# Antibody Fv design against adenine phosphoribosyltransferase

Target, adenine phosphoribosyltransferase from Actinomycetes: MSGPVGDAGAEVAATVSTGMRDVQDFPLPGVLFKDISPLLADPQAFGMAVRALADAARAAGGVDLVSGVEARGFVLAAALANELNCGLVLVRKAGKLPPPTVTREYQLEYGTAVLEVPLGVLDGRRVYVVDDVLATGGTLAAATQLLTEAGAEISGTGVLLEIGFLNGRAALSGLSGSSGPRVTALLRV

Starting Fv, numbered sequentially along each chain: VH: EVKLEESGGGLVQPGGSMKLSCVASGFTFSDIFMNWVRQSPEKGLDWVAEINPEEDNSVTHYAESVKGRFTISRDDSKNSVYLQMNNLRPEDTGIYYCTPGFGIFAYWGQGTLVTVSA VL: DVVMTQTPLSLPVSLGDQASISCRSSQSVVFISGSNGLHWFLQKPGQSPKLLIYKASNRASGVPERFSGSGSGTDFTLKISRVEAEDLGVYFCSQTAKLPYTFGGGTKLEIK

In silico complex, binder last:
Amino acid sequence: MSGPVGDAGAEVAATVSTGMRDVQDFPLPGVLFKDISPLLADPQAFGMAVRALADAARAAGGVDLVSGVEARGFVLAAALANELNCGLVLVRKAGKLPPPTVTREYQLEYGTAVLEVPLGVLDGRRVYVVDDVLATGGTLAAATQLLTEAGAEISGTGVLLEIGFLNGRAALSGLSGSSGPRVTALLRV
Amino acid sequence: EVKLEESGGGLVQPGGSMKLSCVASGFTFSDIFMNWVRQSPEKGLDWVAEINPEEDNSVTHYAESVKGRFTISRDDSKNSVYLQMNNLRPEDTGIYYCTPGFGIFAYWGQGTLVTVSA
Amino acid sequence: DVVMTQTPLSLPVSLGDQASISCRSSQSVVFISGSNGLHWFLQKPGQSPKLLIYKASNRASGVPERFSGSGSGTDFTLKISRVEAEDLGVYFCSQTAKLPYTFGGGTKLEIK
């Protein structure tokens, strides 16, 4: 018999589990949406999650920048970058960053995504990538590939929640080459 | 229950124009990619166009055969997606369906028939 | 463009038989995540297509367990373990891994 399971220990996993609300049939029938608003609004839970991600990022080695994908990834990336006392770089949807940018189009499970990052700020920088949920890993894999193309070295990836049966962890490990950066999920379901 | 109601089809001469509409319900429309897919006896199922949610800047993509002639658009306040079709050709004849989904053609309406004939 | 080739074009069966339908793509239809962007639909006469299987092997809601999908990359199979009368119609595969999205030509499942 096991309680909540995650890569940062049972207390963190339980905290993340309690701080998430399941919204069935959103935005379509058959979809279970994971709402993180209760976690974000609870200063104890939010602080614990950010500290757990920071510990994972430090264990991955040096981090020059934290990166997140819009929109909910930005919230976590900003909090983490501040906790680590390092910089932040945003992966944005096309047209939202002033040029010059590196822009790529990806065909993902849910449709086409056009993502971009600023040109010239990532060369040789060690980047830790964060998002709220690791589902199939398509969006995070696209963001990781874009950051690497723009010159970054990916030190690791952190998420609040991994939906295990969607195999997102495997997708991210394959993109990182043979030794792959570490994927840390505070809660795995 | 997901419901999709396509309308606006009919008979039109080659070179003409027509605007299709689709009203959707039973899901959170503003978060969903919308597609038009057409079906004819000669060509079978044939994807026409896709429009992203507004949060993704409503990016559009088109099949090469319709690019420059067709425009997909959405009005989230009316739960509606549209297809403006210009310079219509006989090969555009078919039943046009709107389909929502996360990159899957998960739900289909009854369709609206477009006939392009001299 | 990714060409989707279905075989056979027509599949006559007796009720209770197992049926197998093949879909082959001219290019890999795998998303960057590694999952398959291949889906199966049934269209009954006078009706719109209805989703059966998404991402190669996942049954859509309400689809009986006698339907199963398999395959990866370029070669995919839909199986019906025991054909029932309500299974008759035209089966299509489609891919959404690469633009433009494309469909197979269909396989008509019909009674001998």
């Amino acid at each position: 018999m096991s309680g909540p399971v995650g890569d940062a220990g049972a207390e963190v996993a339980a905290t993340v589990s309690t701080g998430m609300r399941d919204v069935q049939d959103f935005p379509l029938p058959g979809v279970l949406f994971k709402d993180i608003s209760p976690l974000l609004a609870d200063p104890q839970a939010f602080g614990m999650a950010v500290r757990a991600l920071a510990d994972a990022a430090r264990a991955a080695g040096g981090v020059d920048l934290v990166s997140g994908v819009e929109a909910r990834g930005f919230v976590l990336a900003a909090a983490l970058a501040n906790e680590l006392n390092c910089g932040l770089v945003l992966v944005r949807k096309a047209g939202k960053l002033p040029p010059p940018t590196v822009t790529r189009e990806y065909q993902l499970e849910y449709g086409t995504a056009v993502l971009e990052v600023p040109l010239g700020v990532l060369d040789g920088r060690r980047v830790y990538v964060v998002d709220d949920v690791l589902a199939t890993g398509g969006t995070l894999a696209a963001a990781t590939q874009l950051l690497t193309e723009a010159g970054a070295e990916i030190s690791g990836t952190g998420v609040l929640l991994e939906i295990g049966f969607l195999n997102g962890r495997a997708a991210l490990s394959g993109l990182s080459g043979s030794s792959g950066p570490r994927v840390t999920a505070l809660l795995r379901v | 229950e997901v419901k999709l109601e396509e309308s606006g089809g009919g008979l039109v001469q080659p070179g003409g124009s027509m605007k299709l509409s689709c009203v959707a319900s039973g899901f959170t429309f503003s978060d969903i990619f919308m597609n038009w897919v057409r079906q004819s006896p000669e060509k079978g199922l044939d994807w026409v166009a896709e429009i992203n949610p507004e949060e993704d800047n409503s990016v559009t993509h088109y099949a090469e055969s319709v690019k420059g002639r067709f425009t997909i658009s959405r009005d989230d306040s009316k739960n509606s997606v549209y297809l403006q079709m210009n310079n219509l050709r006989p090969e555009d004849t078919g039943i046009y369906y709107c389909t929502p989904g996360f990159g899957i053609f998960a739900y289909w309406g009854q369709g609206t028939l477009v006939t392009v004939s001299a | 463009d990714v060409v989707m080739t279905q075989t056979p074009l027509s599949l006559p069966v007796s009720l209770g038989d197992q049926a197998s339908i093949s879909c082959r793509s001219s290019q890999s239809v795998v998303f960057i995540s590694g999952s398959n962007g291949l889906h199966w639909f049934l269209q009954k006469p006078g009706q719109s297509p209805k989703l059966l299987i998404y991402k190669a092997s996942n049954r859509a809601s309400g689809v009986p367990e006698r339907f199963s999908g398999s395959g990866s990359g370029t070669d995919f199979t839909l199986k019906i373990s025991r054909v029932e009368a309500e299974d008759l119609g035209v089966y299509f595969c489609s891919q959404t891994a690469k633009l433009p999205y494309t469909f197979g030509g269909g396989t008509k499942l019909e009674i001998k």

All structures and binding outcomes described here come from computation, and none has been measured in an experiment.

Step 1. The light chain takes two changes, I to E at position 32 and S to N at position 33. The variant ranks far worse than the starting design, which remains the reference. In the reference, light-chain I32 rests against target Y106, G138 and A141, while light-chain S33 hydrogen-bonds to target E109 and touches T136. The variant cannot be placed on the target with confidence, so its contacts are unknown. A carboxylate is plausibly a poor fit for the largely nonpolar patch around the isoleucine, although either change could be responsible.

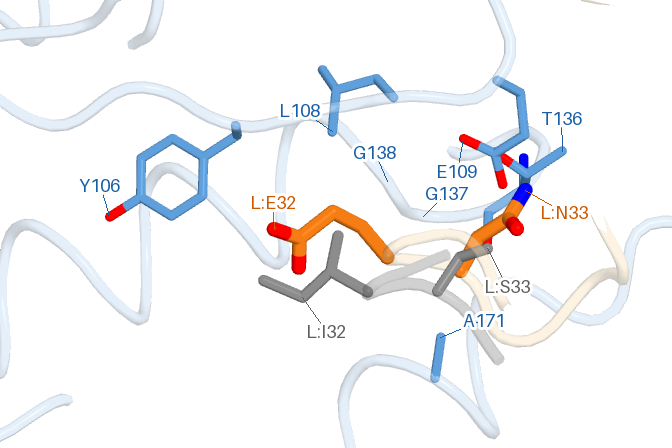
Light-chain I32 to E and S33 to N, laid onto the reference pose near target Y106, E109, T136 and G138, with old side chains gray, new ones orange and target residues blue. Only one of the repeated predictions is pictured each time, with dashes for its possible hydrogen bonds; only those that persist from model to model count as bonds in the text.

Step 2. In the heavy chain, T goes to L at position 28 and F to I at position 33. The result is a poorer predicted binder and is set aside. Heavy-chain L28 keeps the backbone hydrogen bond to target P27 and adds contact with target F26. Heavy-chain F33 lies across target Y110, G111 and T112, whereas isoleucine reaches only G111. Heavy-chain N52 also loses its bond to the target T112 backbone, though heavy-chain E50 gains one to that residue. A branched side chain probably covers this stretch less well than a flat ring.

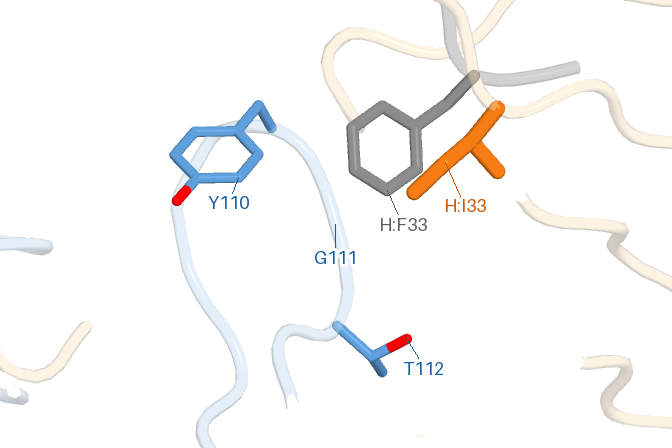
Heavy-chain F33 to I, with target Y110, G111 and T112.

Step 3. The changes are D to E at heavy-chain position 56 and A to H at light-chain position 97. The calculation strongly disfavors the pair, and the reference stands. Heavy-chain D56 forms a salt bridge with target K93, and light-chain A97 just grazes target Q107. No reliable pose emerges for the variant. Glutamate keeps the charge but adds length, which may upset the salt bridge, and histidine may crowd the space near Q107. The two effects cannot be separated.

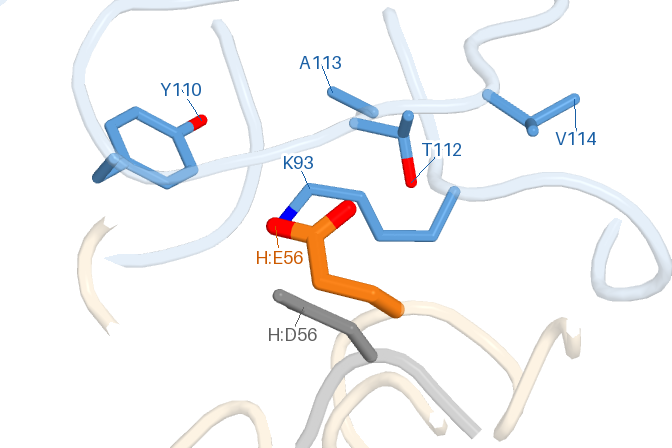
Heavy-chain D56 to E, with target K93, T112 and V114.

Step 4. This step combines heavy-chain F to P at position 33 and G to F at position 101 with light-chain T to S at position 96. It ranks worse, so none is kept. Heavy-chain F101 lies against target Y110 and G111, where glycine hardly made contact, but heavy-chain P33 retains only a glancing touch on Y110. Light-chain S96 preserves the backbone bond to target Q107. Farther away, heavy-chain V2, F27 and T28 lose contacts with the target loop from P27 to P29, which suggests that proline reshapes CDR-H1 or that the new ring shifts the pose.

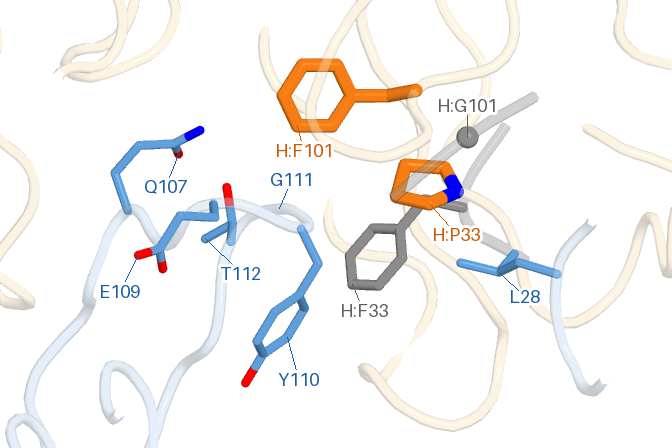
Heavy-chain G101 to F and F33 to P, with target Y110, G111 and T112.

Step 5. Heavy-chain Y becomes M at position 107, while the light chain takes I to T at position 32 and T to S at position 96. This variant is expected to be a much weaker binder and is dropped. Its position on the target is too uncertain to read contacts from. In the reference, heavy-chain Y107 only brushes target L28 and P29, and the light-chain serine substitution kept its backbone bond in step 4. Suspicion therefore falls on light-chain position 32, where, as in step 1, a polar residue replaces isoleucine against target Y106, G138 and A141.

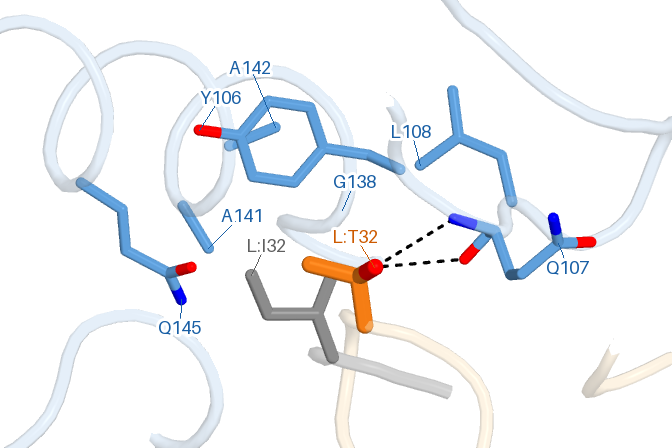
Light-chain I32 to T, with target Y106, G138 and A141.

Step 6. Two heavy-chain changes are made, D to L at position 31 and G to Y at position 101. The calculation favors this design, which becomes the reference. Heavy-chain L31 extends the aspartate's contact with target P27 to target F26, a nonpolar pair suited to leucine. Heavy-chain Y101 lies against target Y110 and G111 and hydrogen-bonds to the backbone of E109, and heavy-chain G103 gains a backbone-to-backbone bond with E109 too. Unlike in step 4, the added ring has a hydroxyl and heavy-chain F33 stays in place. Either change may contribute to the gain.

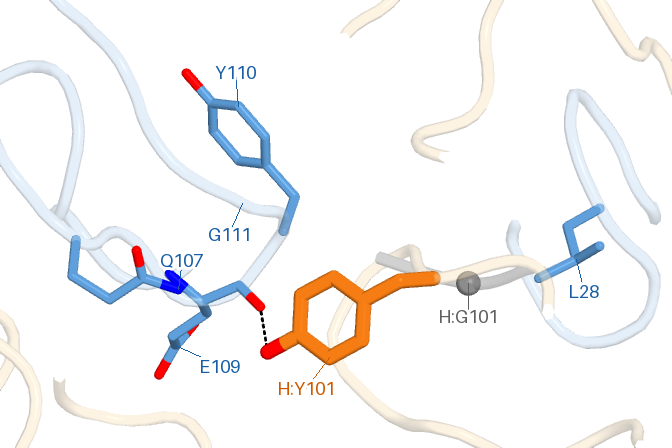
Heavy-chain G101 to Y, with target E109, Y110 and G111.

Step 7. Heavy-chain G to L at position 103 accompanies light-chain F to L at position 31 and L to Y at position 99. The combination ranks worse and is not carried forward. Heavy-chain L103 keeps the backbone bond to target E109 and adds packing there. Light-chain F31 spans target Q107, L108 and E109, but leucine misses L108. Light-chain Y99 touches target T112 as leucine did, while heavy-chain N52 loses its bond to the T112 backbone and heavy-chain H61 its packing against target E105. The smaller residue at light-chain 31 and crowding near T112 are both plausible costs.

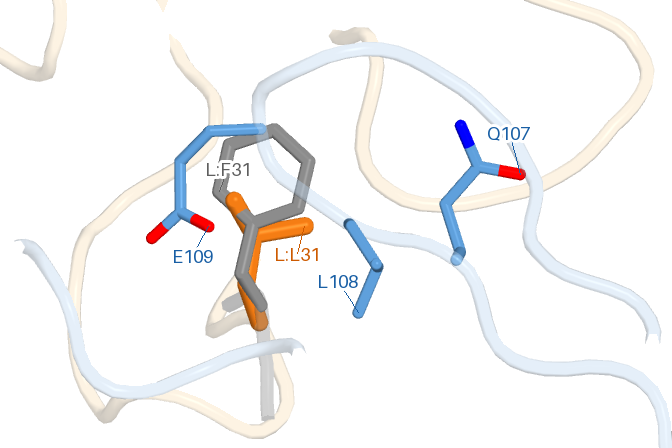
Light-chain F31 to L, with target Q107, L108 and E109.

Step 8. The heavy chain receives F to W at position 33 and N to M at position 57. Predicted binding is far poorer, leaving the reference unchanged. Heavy-chain W33 contacts target G111 and T112 but no longer Y110. Heavy-chain M57 touches target G95, giving up the asparagine's hydrogen bond to the target A94 backbone. CDR-H2 suffers more widely: N52 loses its bond to target T112, E55 loses its links to target K93 and K96, and D56 comes close to the like charge of target E70. The bulkier side chains appear to displace this polar network.

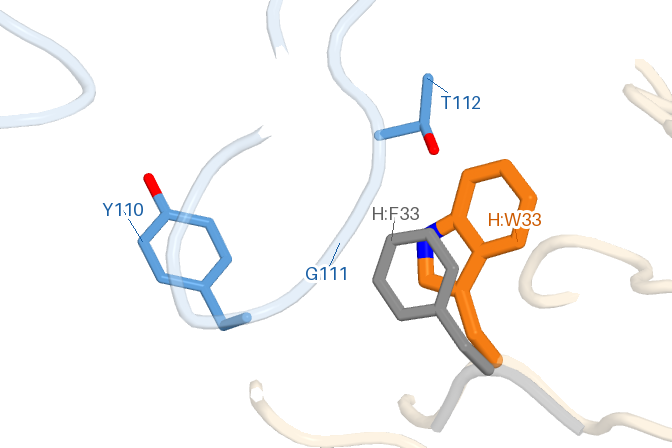
Heavy-chain F33 to W, with target Y110, G111 and T112.

Step 9. L changes to W at heavy-chain position 31, and L to R at light-chain position 99. The calculation disfavors the variant, and both leucines stay. The new contacts look attractive: heavy-chain W31 reaches the target's F33 as well as F26 and P27, and light-chain R99 adds a salt bridge with target E105 and a hydrogen bond to T112. However, heavy-chain H61 loses its hydrogen bond and packing with E105, and heavy-chain N57 its bond to target A94. Arginine seems to take over a partner already in use, so its salt bridge may bring little net benefit.

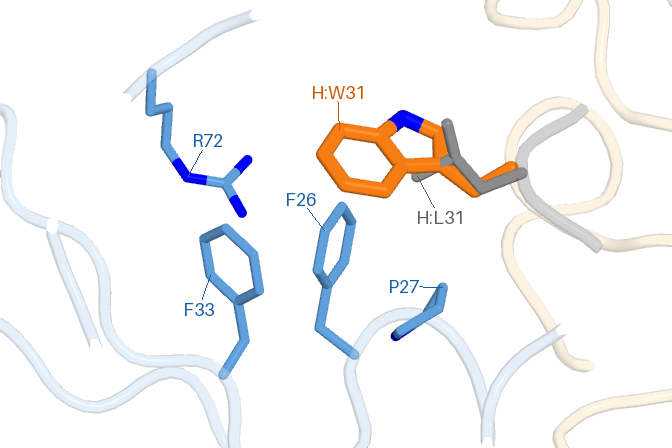
Heavy-chain L31 to W, with target F26, P27 and F33.

Step 10. The changes are heavy-chain F to N at position 33, and light-chain L to Q at position 99 and Y to N at position 101. The variant ranks far worse and is discarded. In the reference, heavy-chain F33 covers target Y110 to T112, light-chain L99 touches T112, and light-chain Y101 both contacts and hydrogen-bonds to target Q107. With amides at all three positions, no dependable binding pose is predicted. Removing so much packing surface from one target segment is a likely cause, though no single change is isolated.

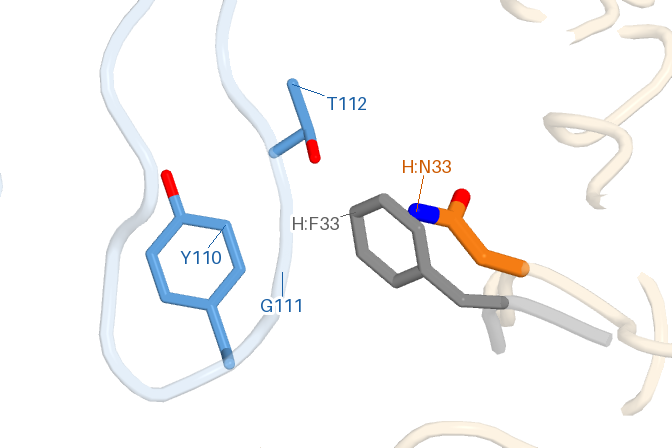
Heavy-chain F33 to N, laid onto the reference pose beside target Y110, G111 and T112.

Step 11. Three heavy-chain changes come together: F to H at position 33, F to N at position 102 and G to N at position 103. This design is a better predicted binder and takes over as the reference. Heavy-chain H33 still lies against target Y110 and G111, and now hydrogen-bonds to the backbone of Y110 and T112. Heavy-chain N102 trades contacts with target P27 and V31 for L28 while keeping Y110. Heavy-chain N103 retains the backbone bond to target E109 and adds packing. A compact ring with polar nitrogens plausibly suits this exposed backbone, but the credit belongs to the set.

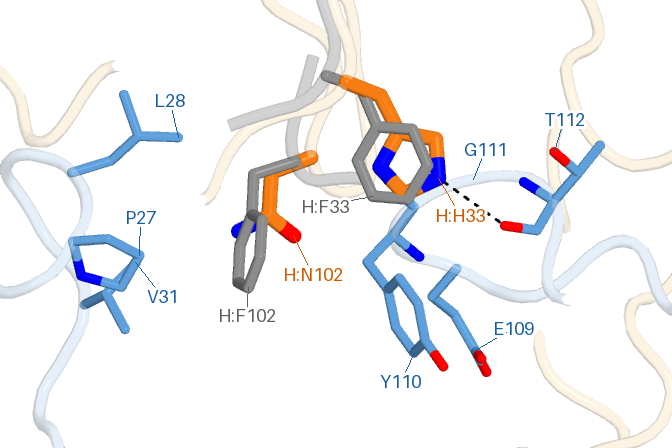
Heavy-chain F33 to H and F102 to N, with target P27, L28, V31, Y110 and T112.

Step 12. A single change is made, A to K at light-chain position 97. It is expected to weaken binding, so alanine is retained. Lysine, like alanine, only skims target Q107. Elsewhere, light-chain K55 gains a salt bridge with target E109 and light-chain I32 reaches target A171, but packing is lost between light-chain F31 and target Q107, heavy-chain Y101 and target E109, and heavy-chain N102 and target Y110. The cost seems indirect, perhaps a small shift in how the loops sit.

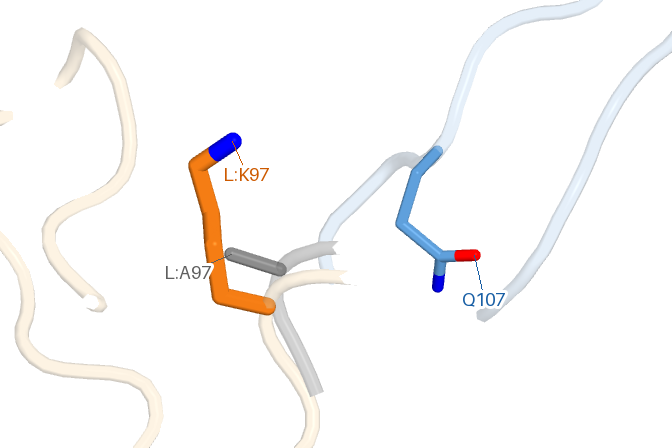
Light-chain A97 to K, with target Q107.

Step 13. Heavy-chain T to I at position 28 and Y to T at position 101 are joined by light-chain S to H at position 35. The variant ranks about level with the reference, which is kept. Heavy-chain I28 makes the same contacts as threonine. Heavy-chain T101 still touches target Y110 and G111 but lets go of E109. Light-chain H35 exchanges a hydrogen bond to target E109 for one to the L166 backbone and contact with T136. Heavy-chain E55 also loses its salt bridge to target K93. Gains and losses may cancel, and tyrosine is apparently not essential at heavy-chain 101.

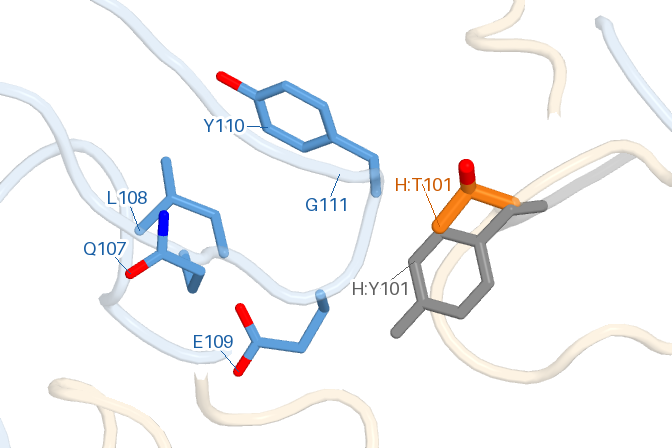
Heavy-chain Y101 to T, with target E109, Y110 and G111.

Step 14. In the light chain, F goes to Q at position 31 and I to L at position 32. The outcome is a poorer predicted binder, and neither change is adopted. Light-chain Q31 keeps only a faint contact with target E109, where phenylalanine covered Q107 to E109. Light-chain L32 touches target A141 and A142 but leaves Y106, G138 and Q145. Heavy-chain Y101 also loses its hold on target E109. Together with steps 1, 5 and 7, this suggests that CDR-L1 depends on side-chain shape as well as hydrophobicity.

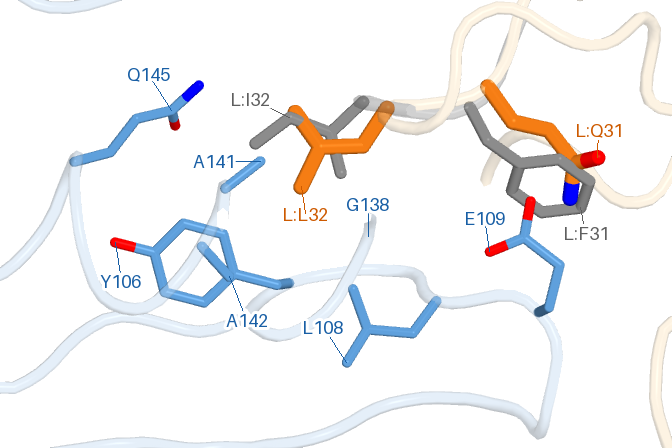
Light-chain I32 to L and F31 to Q, with target Y106, L108, E109, A141 and A142.

Step 15. The only change is E to P at heavy-chain position 54. The calculation has no real preference, and the reference stays. Neither residue makes a consistent contact with the target. This CDR-H2 position appears to tolerate both the loss of charge and a stiffer backbone, without gaining from them.

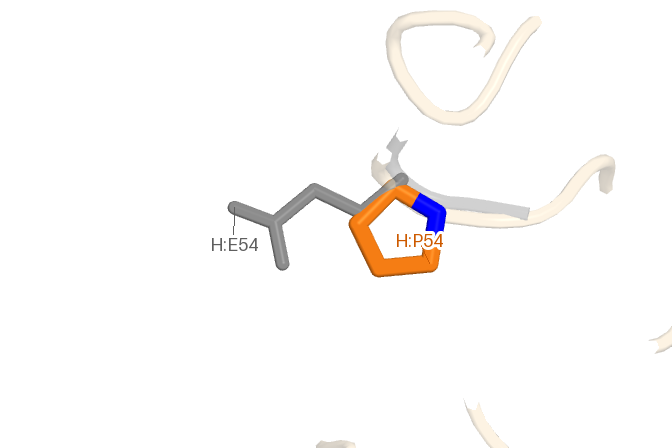
Heavy-chain E54 to P, with no target residue near enough to be drawn.

Step 16. Heavy-chain I becomes N at position 104. The variant ranks better and becomes the reference. Neither isoleucine nor asparagine holds a lasting contact with the target, so the contacts do not explain the gain, although it belongs to this change alone. An effect on the shape of CDR-H3, whose preceding residues meet target E109 and Y110, is one possibility.

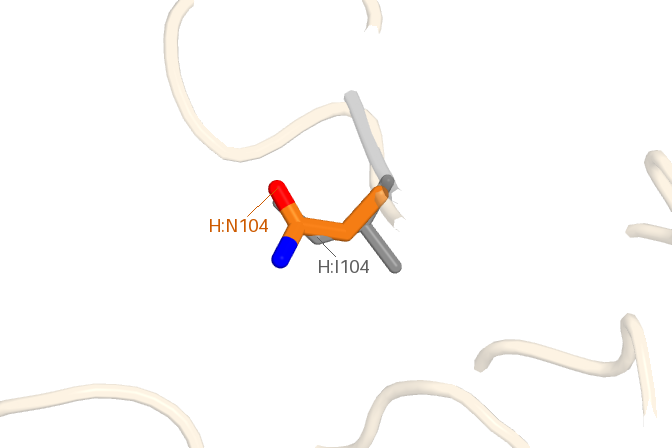
Heavy-chain I104 to N, with no target residue within drawing range.

Step 17. G changes to K at heavy-chain position 26, and S to W at light-chain position 35. Predicted binding is essentially unchanged, so the reference is retained. Heavy-chain K26, like glycine, scarcely meets target P29. Light-chain W35 gives up the hydrogen bond to target E109, lies against T136 and L166, and bonds to the L166 backbone. As with histidine in step 13, this looks like an even exchange.

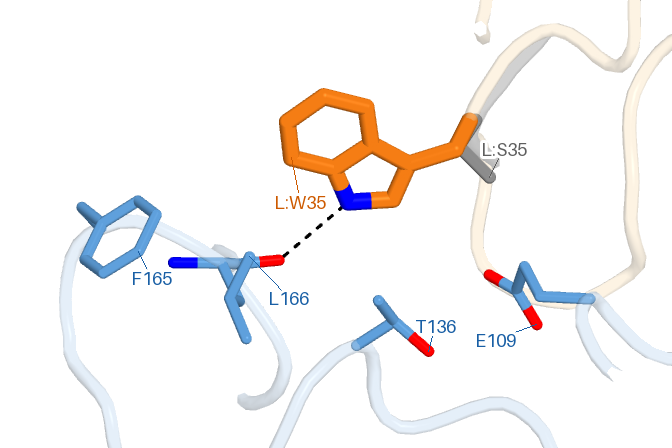
Light-chain S35 to W, with target E109, T136 and L166.

The best design overall is the one from step 16, which ranks far better than the start and has a confidently predicted interface. It carries heavy-chain L31, H33, Y101, N102, N103 and N104, with the light chain unchanged.

Final sequence: VH: EVKLEESGGGLVQPGGSMKLSCVASGFTFSLIHMNWVRQSPEKGLDWVAEINPEEDNSVTHYAESVKGRFTISRDDSKNSVYLQMNNLRPEDTGIYYCTPYNNNFAYWGQGTLVTVSA VL: DVVMTQTPLSLPVSLGDQASISCRSSQSVVFISGSNGLHWFLQKPGQSPKLLIYKASNRASGVPERFSGSGSGTDFTLKISRVEAEDLGVYFCSQTAKLPYTFGGGTKLEIK

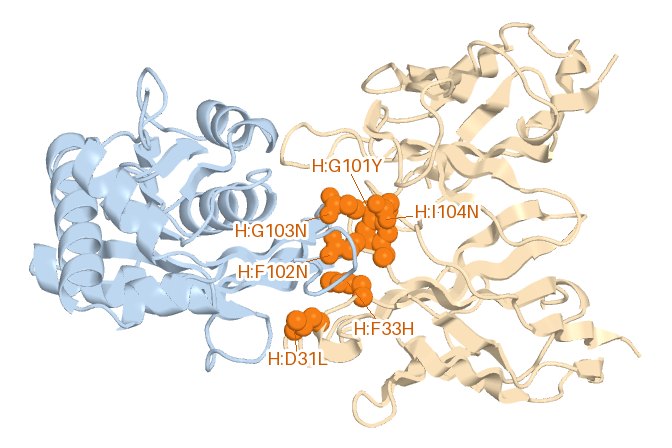
The whole final complex, with the target pale blue, the binder pale orange and the side chains that differ from the start as orange spheres.

The predictions favor a binder centered on the target segment from E105 to T112, combining close packing with hydrogen bonds to its backbone. Histidine at heavy-chain 33 supplies both, while variants carrying I, P, W or N there all rank worse, always alongside other changes. Heavy-chain Y101 and N103 engage target E109, though threonine at 101 is tolerated in one combination. Asparagine is also favored at heavy-chain 104, without any steady contact of its own.

Around this center, the favored designs place nonpolar side chains on nonpolar patches: heavy-chain L31 against target F26 and P27, light-chain F31 along target Q107 to E109, and light-chain I32 against target Y106, G138 and A141. They keep the polar links from heavy-chain N52 to target T112, E55 and D56 to target K93, N57 to target A94 and H61 to target E105, and from light-chain Y101 to target Q107. Heavy-chain 54 and light-chain 35 appear permissive. The calculation argues against replacing light-chain F31 or I32, enlarging light-chain A97 or L99, and adding contacts that displace existing hydrogen bonds.